Nanobody mutations against a Lachnospiraceae Se/S carrier-like protein

The target is the putative Se/S carrier protein-like domain-containing protein from Lachnospiraceae.

Target sequence: MREKKLQCILSFKNTVDALEMEQIGKKRELSGRLIPLPSVISAGCGLAWTTEPENKDLTLSVLKEEGLKPASVHEIVF

Starting nanobody, numbered sequentially along the chain: QWQLVESGGGLVQAGGSLRLSCTASGFTISTYYMGWYRQTAGNEREWVAWIMSDGDTNYADSVKGRFTISRDNAKNTVYLQMNSLKPEDTAVYYCAALKADYEIRRLSFYWGQGTPVTVSS

Structure prediction before any mutation:
């Protein structure tokens, strides 16, 4: 059974942005991965990025440099 | 070689039902989130459903109550049961797989080849 813990979740307004997030994560060696959008988050596309809360600021800074804007940022148990 | 192969598409009248299947080869779906997307010509692929590795499901609002996603890890297969079909459900349906663990060494997201579904009025 997978252990759930507090995560920083970024949502995206379309699938193209979510897939670009994964490409940026690999390129910039960000900690995190794509997940299906948690049901508690209002719709966009069906994908989100999850990372540990301590990585939030670095992740957002990298995305600003790359020109990718998440639709929303959450901290939830996943 | 990693593949997702969809089947079960076809022509059906509005109000009808179809069951799509997606079988994985080259990997086991037990540690993957599995899902379905669909695409009409000239548009981006639209999310339809996800089933988590633990069996939890989530659906796009446009299909809730009509579509049911399920998985059979022993057959390495995921299904989409589509009921009460409408003409707007006409699309090419793509199986999707997303690796569930937190560490990524390789591409974690995969698409199938697609299976066309046409719903006529």
């Amino acid at each position: 059974m997978r252990e759930k813990k507090l995560q920083c979740i970024l949502s995206f307004k379309n699938t193209v942005d979510a897939l670009e997030m994964e490409q940026i994560g690999k390129k910039r060696e960000l900690s995190g991965r794509l997940i299906p959008l948690p049901s508690v988050i209002s719709a966009g596309c069906g994908l989100a990025w999850t990372t540990e809360p301590e990585n939030k600021d670095l992740t957002l800074s990298v995305l600003k440099e790359e020109g990718l804007k998440p639709a929303s940022v959450h901290e939830i148990v996943f | 070689q990693w593949q997702l192969v969809e089947s079960g598409g076809g022509l059906v009248q509005a109000g009808g039902s179809l069951r799509l299947s997606c079988t994985a080869s080259g990997f086991t779906i037990s540690t993957y989130y599995m899902g379905w997307y669909r695409q009409t010509a000239g548009n981006e692929r639209e999310w339809v459903a996800w089933i988590m590795s633990d069996g939890d499901t989530n659906y796009a609002d446009s299909v809730k109550g009509r579509f049911t996603i399920s998985r059979d890890n022993a057959k390495n297969t995921v299904y989409l049961q589509m009921n009460s079909l409408k003409p707007e459900d006409t699309a090419v349906y793509y199986c999707a797989a997303l690796k569930a663990d937190y560490e990524i060494r390789r591409l974690s997201f995969y698409w199938g080849q697609g299976t066309p579904v046409t719903v006529s009025s």

Every structure and binding outcome described here is a computational prediction, not a measurement.

Trial 1. Mutating the nanobody's leucine 98 to serine and tyrosine 102 to tryptophan, both in CDR3, is expected to reduce affinity. In the parent (the best design so far), Leu98 lies against target strand residues Leu34, Ile35 and Pro36, and Tyr102 against target Arg33. The variant cannot be placed reliably, but a small polar serine plausibly suits that hydrophobic strand poorly.

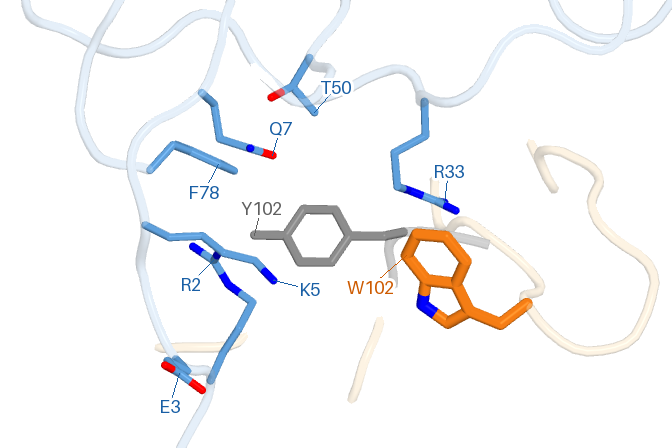
Tyrosine 102 to tryptophan near target Arg2, Arg33 and Phe78, with the old side chain gray, the new one orange and target residues blue. The close-ups each come from a single predicted structure, whose polar contacts are dashed; only those that persist from model to model count as bonds in the text.

Trial 2. Leucine 98 to alanine with isoleucine 104 to threonine is expected to reduce affinity. No dependable pose emerges. Since Ile104 in CDR3 has no steady target contact, the likelier cause is that alanine is too short to cover the strand as Leu98 does.

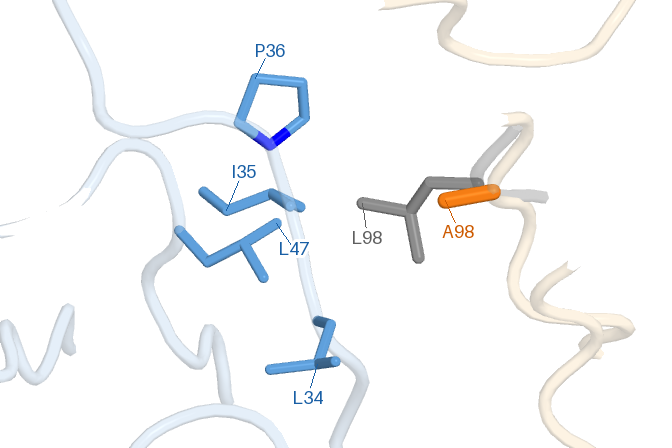
Leucine 98 to alanine beside target Leu34, Ile35, Pro36 and Leu47.

Trial 3. Changing tyrosine 33 to glutamine in CDR1 and methionine 52 to tryptophan in CDR2 is expected to reduce affinity. Both original residues rest on target Pro36, and Tyr33 also meets target Ile35. Aromatic rings stack well on proline, so losing the tyrosine or crowding its site could be costly, though the new contacts are uncertain.

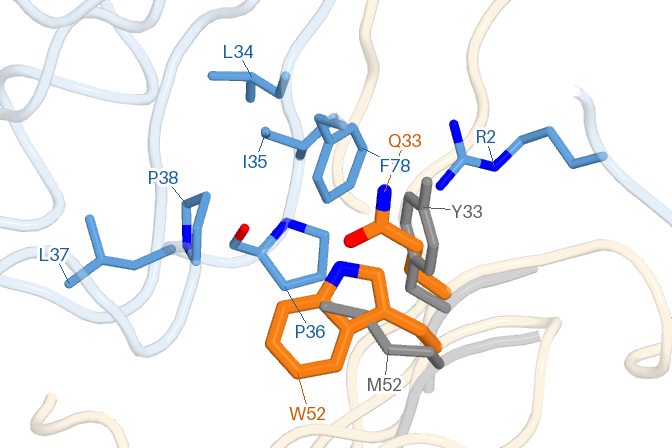
Methionine 52 to tryptophan and tyrosine 33 to glutamine around target Ile35, Pro36 and Phe78.

Trial 4. Tyrosine 33 to isoleucine, paired with asparagine 58 to histidine, is expected to reduce affinity. Asn58 in CDR2 hydrogen-bonds to the backbone of target Leu37 and touches target Ser39. The variant's placement is unclear; histidine may not reproduce that bond, and isoleucine offers target Pro36 no flat ring.

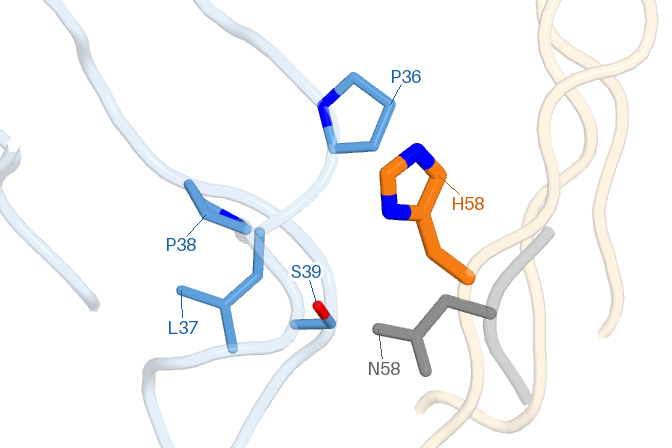
Asparagine 58 to histidine beside target Leu37, Pro38 and Ser39.

Trial 5. Together, leucine 98 to phenylalanine and tyrosine 102 to tryptophan are expected to reduce affinity. Phenylalanine keeps position 98 hydrophobic, but its rigid ring may not fit where leucine meets the target strand. Without a trustworthy pose, neither mutation can be singled out.

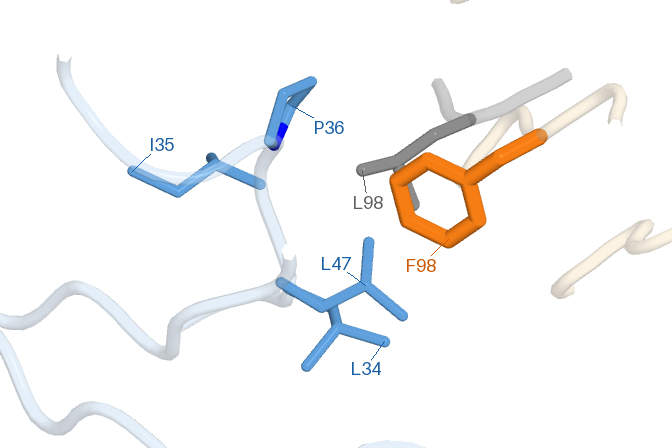
Leucine 98 to phenylalanine with target Leu34, Ile35, Pro36 and Leu47.

Trial 6. Glutamate 103 to lysine and serine 108 to glycine, both in CDR3, are expected to leave affinity about unchanged, so the parent stays. Neither residue at 103 engages the target steadily. Gly108 keeps the backbone hydrogen bond to target Glu22 but lacks serine's side-chain bond. Elsewhere, nanobody Leu107 gains contact with that glutamate while nanobody Asn58 loses its hydrogen bond, so gains and losses may offset.

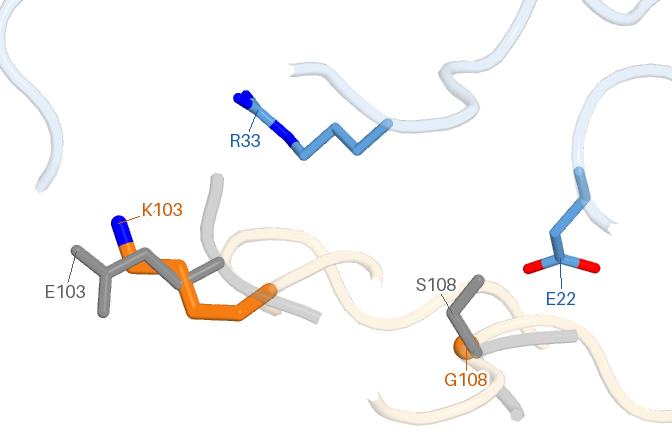
Serine 108 to glycine and glutamate 103 to lysine with target Glu22 and Arg33.

Trial 7. Mutating leucine 98 to glycine and phenylalanine 109 to methionine is expected to reduce affinity greatly. In the parent, Phe109 of CDR3 contacts target Leu19 and Leu47. The variant has no reliable pose, but glycine removes the side chain covering the target strand and may also loosen CDR3.

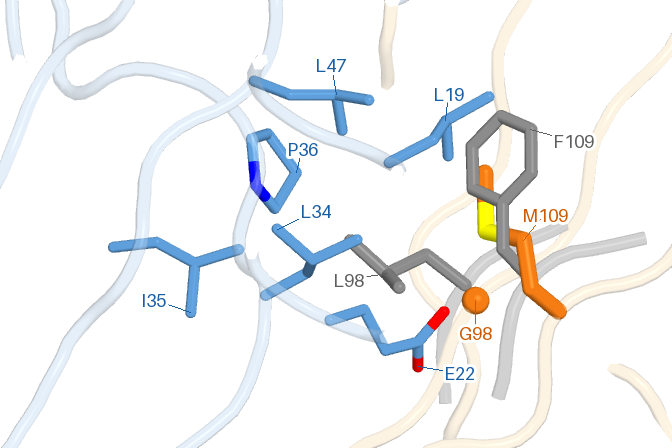
Leucine 98 to glycine and phenylalanine 109 to methionine near target Leu19, Ile35 and Leu47.

Trial 8. Tyrosine 33 to leucine with arginine 105 to tryptophan is expected to reduce affinity. Arg105 in CDR3 only grazes target Lys26, so it has little contact to lose. The new arrangement is uncertain, but removing the ring from target Pro36 is again a plausible cost.

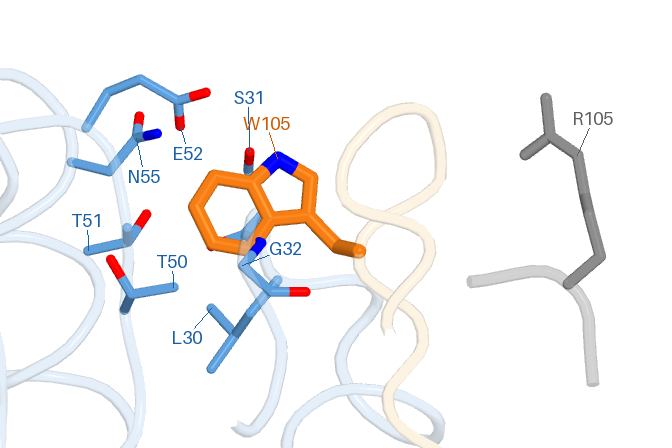
Arginine 105 to tryptophan near target Leu30, Ser31 and Glu52.

Trial 9. With leucine 98 to isoleucine and phenylalanine 109 to proline, expected affinity is about the same, and the parent is retained. Ile98 keeps only target Ile35 among leucine's partners, and Pro109 merely brushes target Leu19 and Leu34. This suggests that a leucine-sized aliphatic residue suffices at 98 and that the aromatic ring at 109 is dispensable.

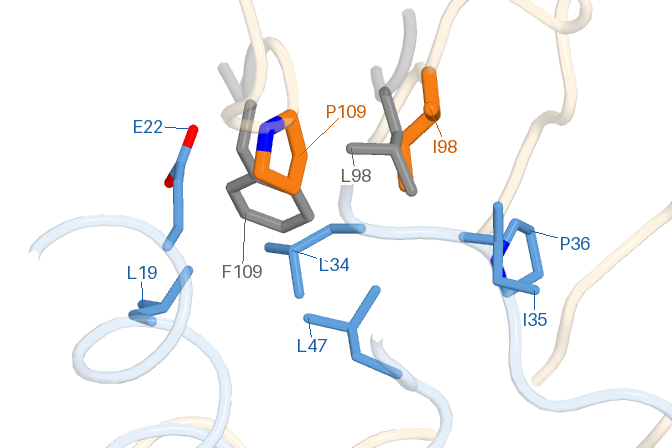
Leucine 98 to isoleucine and phenylalanine 109 to proline near target Leu19, Leu34 and Ile35.

Trial 10. Changing methionine 52 to threonine and serine 108 to arginine is expected to reduce affinity. Threonine may be too short to reach target Pro36 as methionine does, and arginine replaces the hydroxyl bonded to target Glu22. No credible pose is available to distinguish these effects.

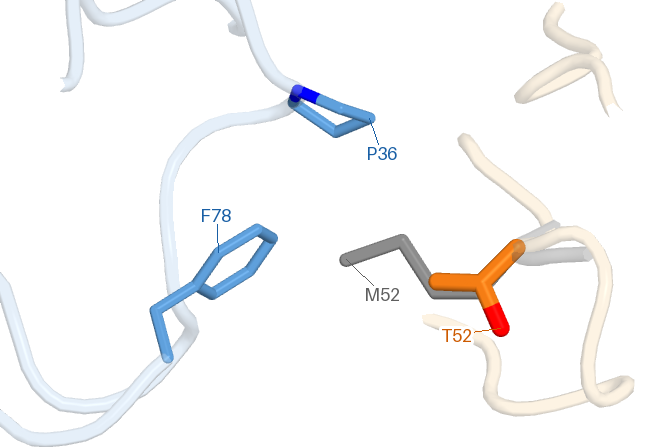
Methionine 52 to threonine with target Pro36 and Phe78.

Trial 11. Tyrosine 102 to tryptophan with isoleucine 104 to glutamate is expected to enhance affinity, and this variant becomes the parent. Where tyrosine meets only target Arg33, the larger indole reaches target Arg2, Arg33, Ile35, Thr50 and Phe78; such a ring suits both arginines and hydrophobic neighbours. Glu104 makes no steady contact. Nanobody Leu107 gains target Glu22 and Leu34, while nanobody Ser108 loses its side-chain bond to that glutamate and Phe109 leaves target Leu19. Trp102 probably supplies the gain, which would point to position 98 as the problem in trials 1 and 5.

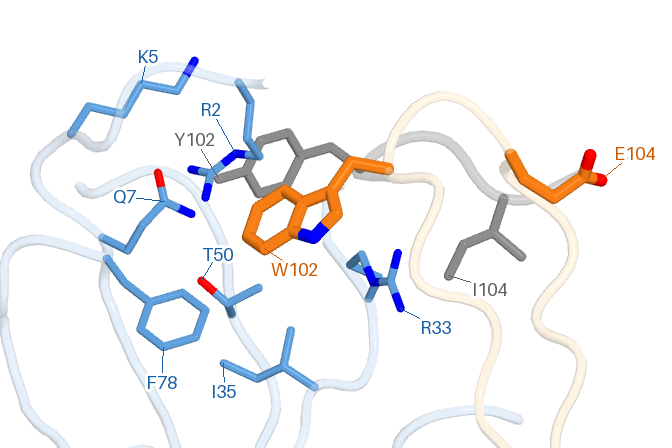
Tyrosine 102 to tryptophan and isoleucine 104 to glutamate with target Arg2, Arg33, Ile35, Thr50 and Phe78.

Trial 12. Relative to the new parent, alanine 100 to asparagine and tryptophan 102 to phenylalanine are expected to reduce affinity. Asn100 in CDR3 contacts target Arg33 more fully than alanine, but Phe102 holds none of tryptophan's contacts. Nanobody Trp47 and Asn58 gain contacts at target Leu37 and Pro38, while nanobody Leu98 and Phe109 lose some packing. The smaller ring seems unable to span the tryptophan's site.

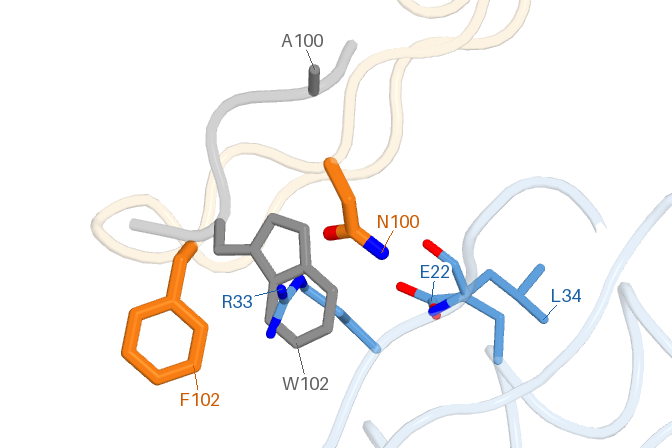
Tryptophan 102 to phenylalanine and alanine 100 to asparagine with target Glu22, Arg33 and Leu34.

Trial 13. Tyrosine 33 to histidine plus leucine 98 to glutamate is expected to reduce affinity sharply. Both parent residues touch target Pro36. The variant cannot be positioned with confidence, but burying a charge against the hydrophobic strand is likely to be costly.

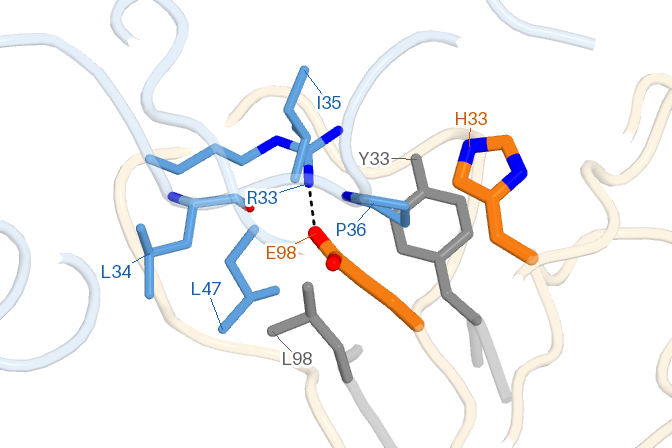
Leucine 98 to glutamate and tyrosine 33 to histidine beside target Leu34, Ile35 and Pro36.

Trial 14. Mutating leucine 98 to proline and leucine 107 to phenylalanine is expected to reduce affinity greatly. The parent's Leu107 lies against target Glu22 and Leu34, and the new contacts are unresolved. Proline at 98 restricts the backbone and removes its amide hydrogen, which could distort CDR3 as well as sacrifice leucine's packing.

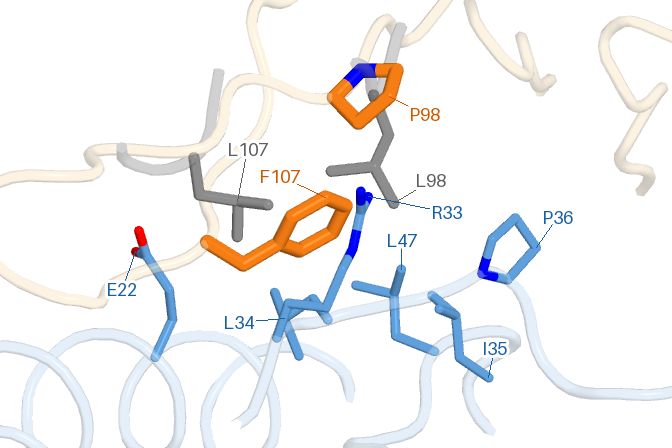
Leucine 107 to phenylalanine and leucine 98 to proline near target Glu22, Leu34 and Pro36.

Trial 15. Combining tryptophan 102 to glutamine with phenylalanine 109 to alanine is expected to reduce affinity severely. The mutations remove the broad indole and the ring that touches target Leu47, leaving no dependable pose. Because trial 9 tolerates losing Phe109, the tryptophan is probably the greater loss.

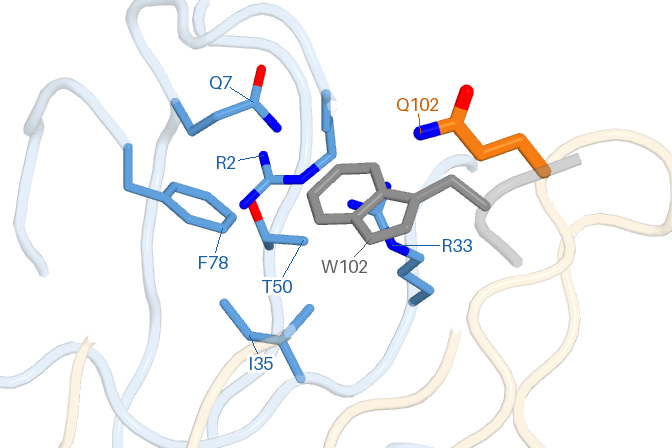
Tryptophan 102 to glutamine among target Arg2, Arg33, Ile35 and Phe78.

Trial 16. Leucine 107 to phenylalanine with serine 108 to lysine is expected to enhance affinity greatly, and both mutations pass into the parent. Phe107 keeps target Glu22 and Leu34 and extends to Leu19 on the target helix. Position 108 has no steady contact before or after. Nanobody Trp102 adds target Gln7, while nanobody Leu98 and Phe109 lose target Leu34 and Leu47, respectively. The new ring plausibly fills the space between helix and strand better, although lysine may contribute too. The result suggests that proline causes the loss in trial 14.

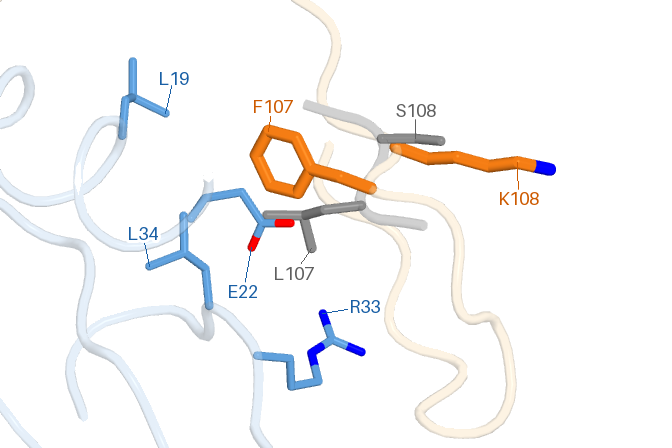
Leucine 107 to phenylalanine and serine 108 to lysine with target Leu19, Glu22 and Leu34.

Trial 17. In CDR2, methionine 52 to phenylalanine and aspartate 54 to tryptophan are expected to reduce affinity. Phe52 retains target Pro36, and both new rings reach target Phe78. Nanobody Trp102 gains a backbone hydrogen bond to target Arg33 but loses target Gln7. These contacts do not readily explain the decline, though removing Asp54's negative charge near target Lys4 might matter.

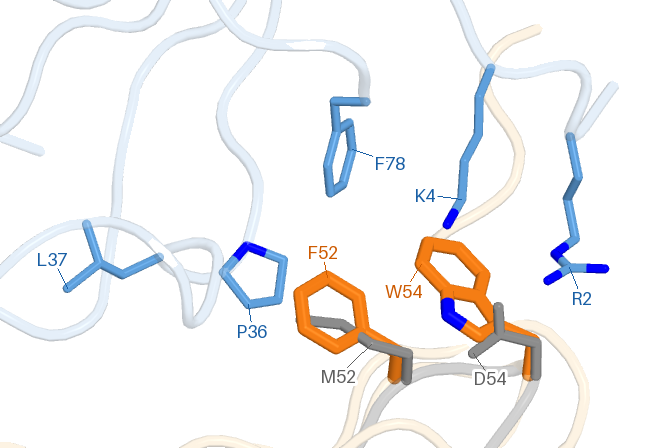
Methionine 52 to phenylalanine and aspartate 54 to tryptophan near target Lys4, Pro36 and Phe78.

The best design overall comes from trial 16 and carries Trp102, Glu104, Phe107 and Lys108. Its predicted affinity is far higher than that of the start, and its interface is modelled with moderate confidence.

Final sequence: QWQLVESGGGLVQAGGSLRLSCTASGFTISTYYMGWYRQTAGNEREWVAWIMSDGDTNYADSVKGRFTISRDNAKNTVYLQMNSLKPEDTAVYYCAALKADWEERRFKFYWGQGTPVTVSS

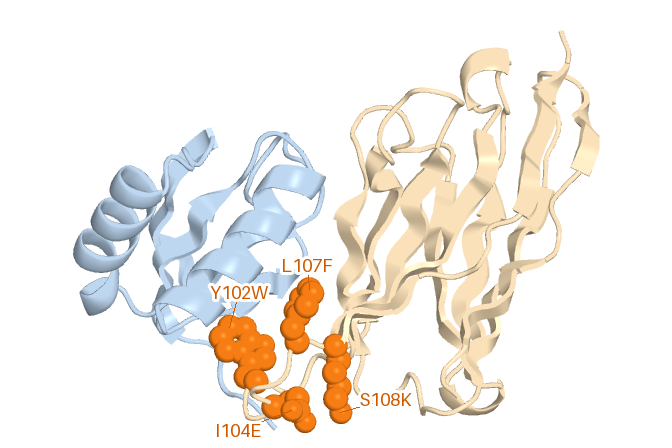
The final complex, with the target pale blue, the nanobody pale orange and side chains that differ from the start as orange spheres.

The predictions favor a binder that covers the target's hydrophobic strand around Ile35 and Pro36 and adds aromatic packing nearby. In CDR3, that means leucine or isoleucine at 98, tryptophan at 102 for the site around target Arg33 and Phe78, and phenylalanine at 107 between target Leu19 and Leu34. Nanobody Tyr33, Trp50 and Met52 gather around target Pro36 and appear worth keeping. Polar contacts complete the final model: the backbone of nanobody residues 99 to 101 bonds to target Arg33, nanobody Asn58 bonds to the backbone of target Leu37, and nanobody Asp56 forms a salt bridge with target Lys4.

Nanobody positions 103, 104, 108 and 109 look more permissive. The predictions disfavor small, polar, charged, aromatic or proline residues at 98, smaller side chains at 102, replacing Tyr33, and either shortening Met52 or making it aromatic. Because every trial pairs mutations, these single-position preferences remain inferences.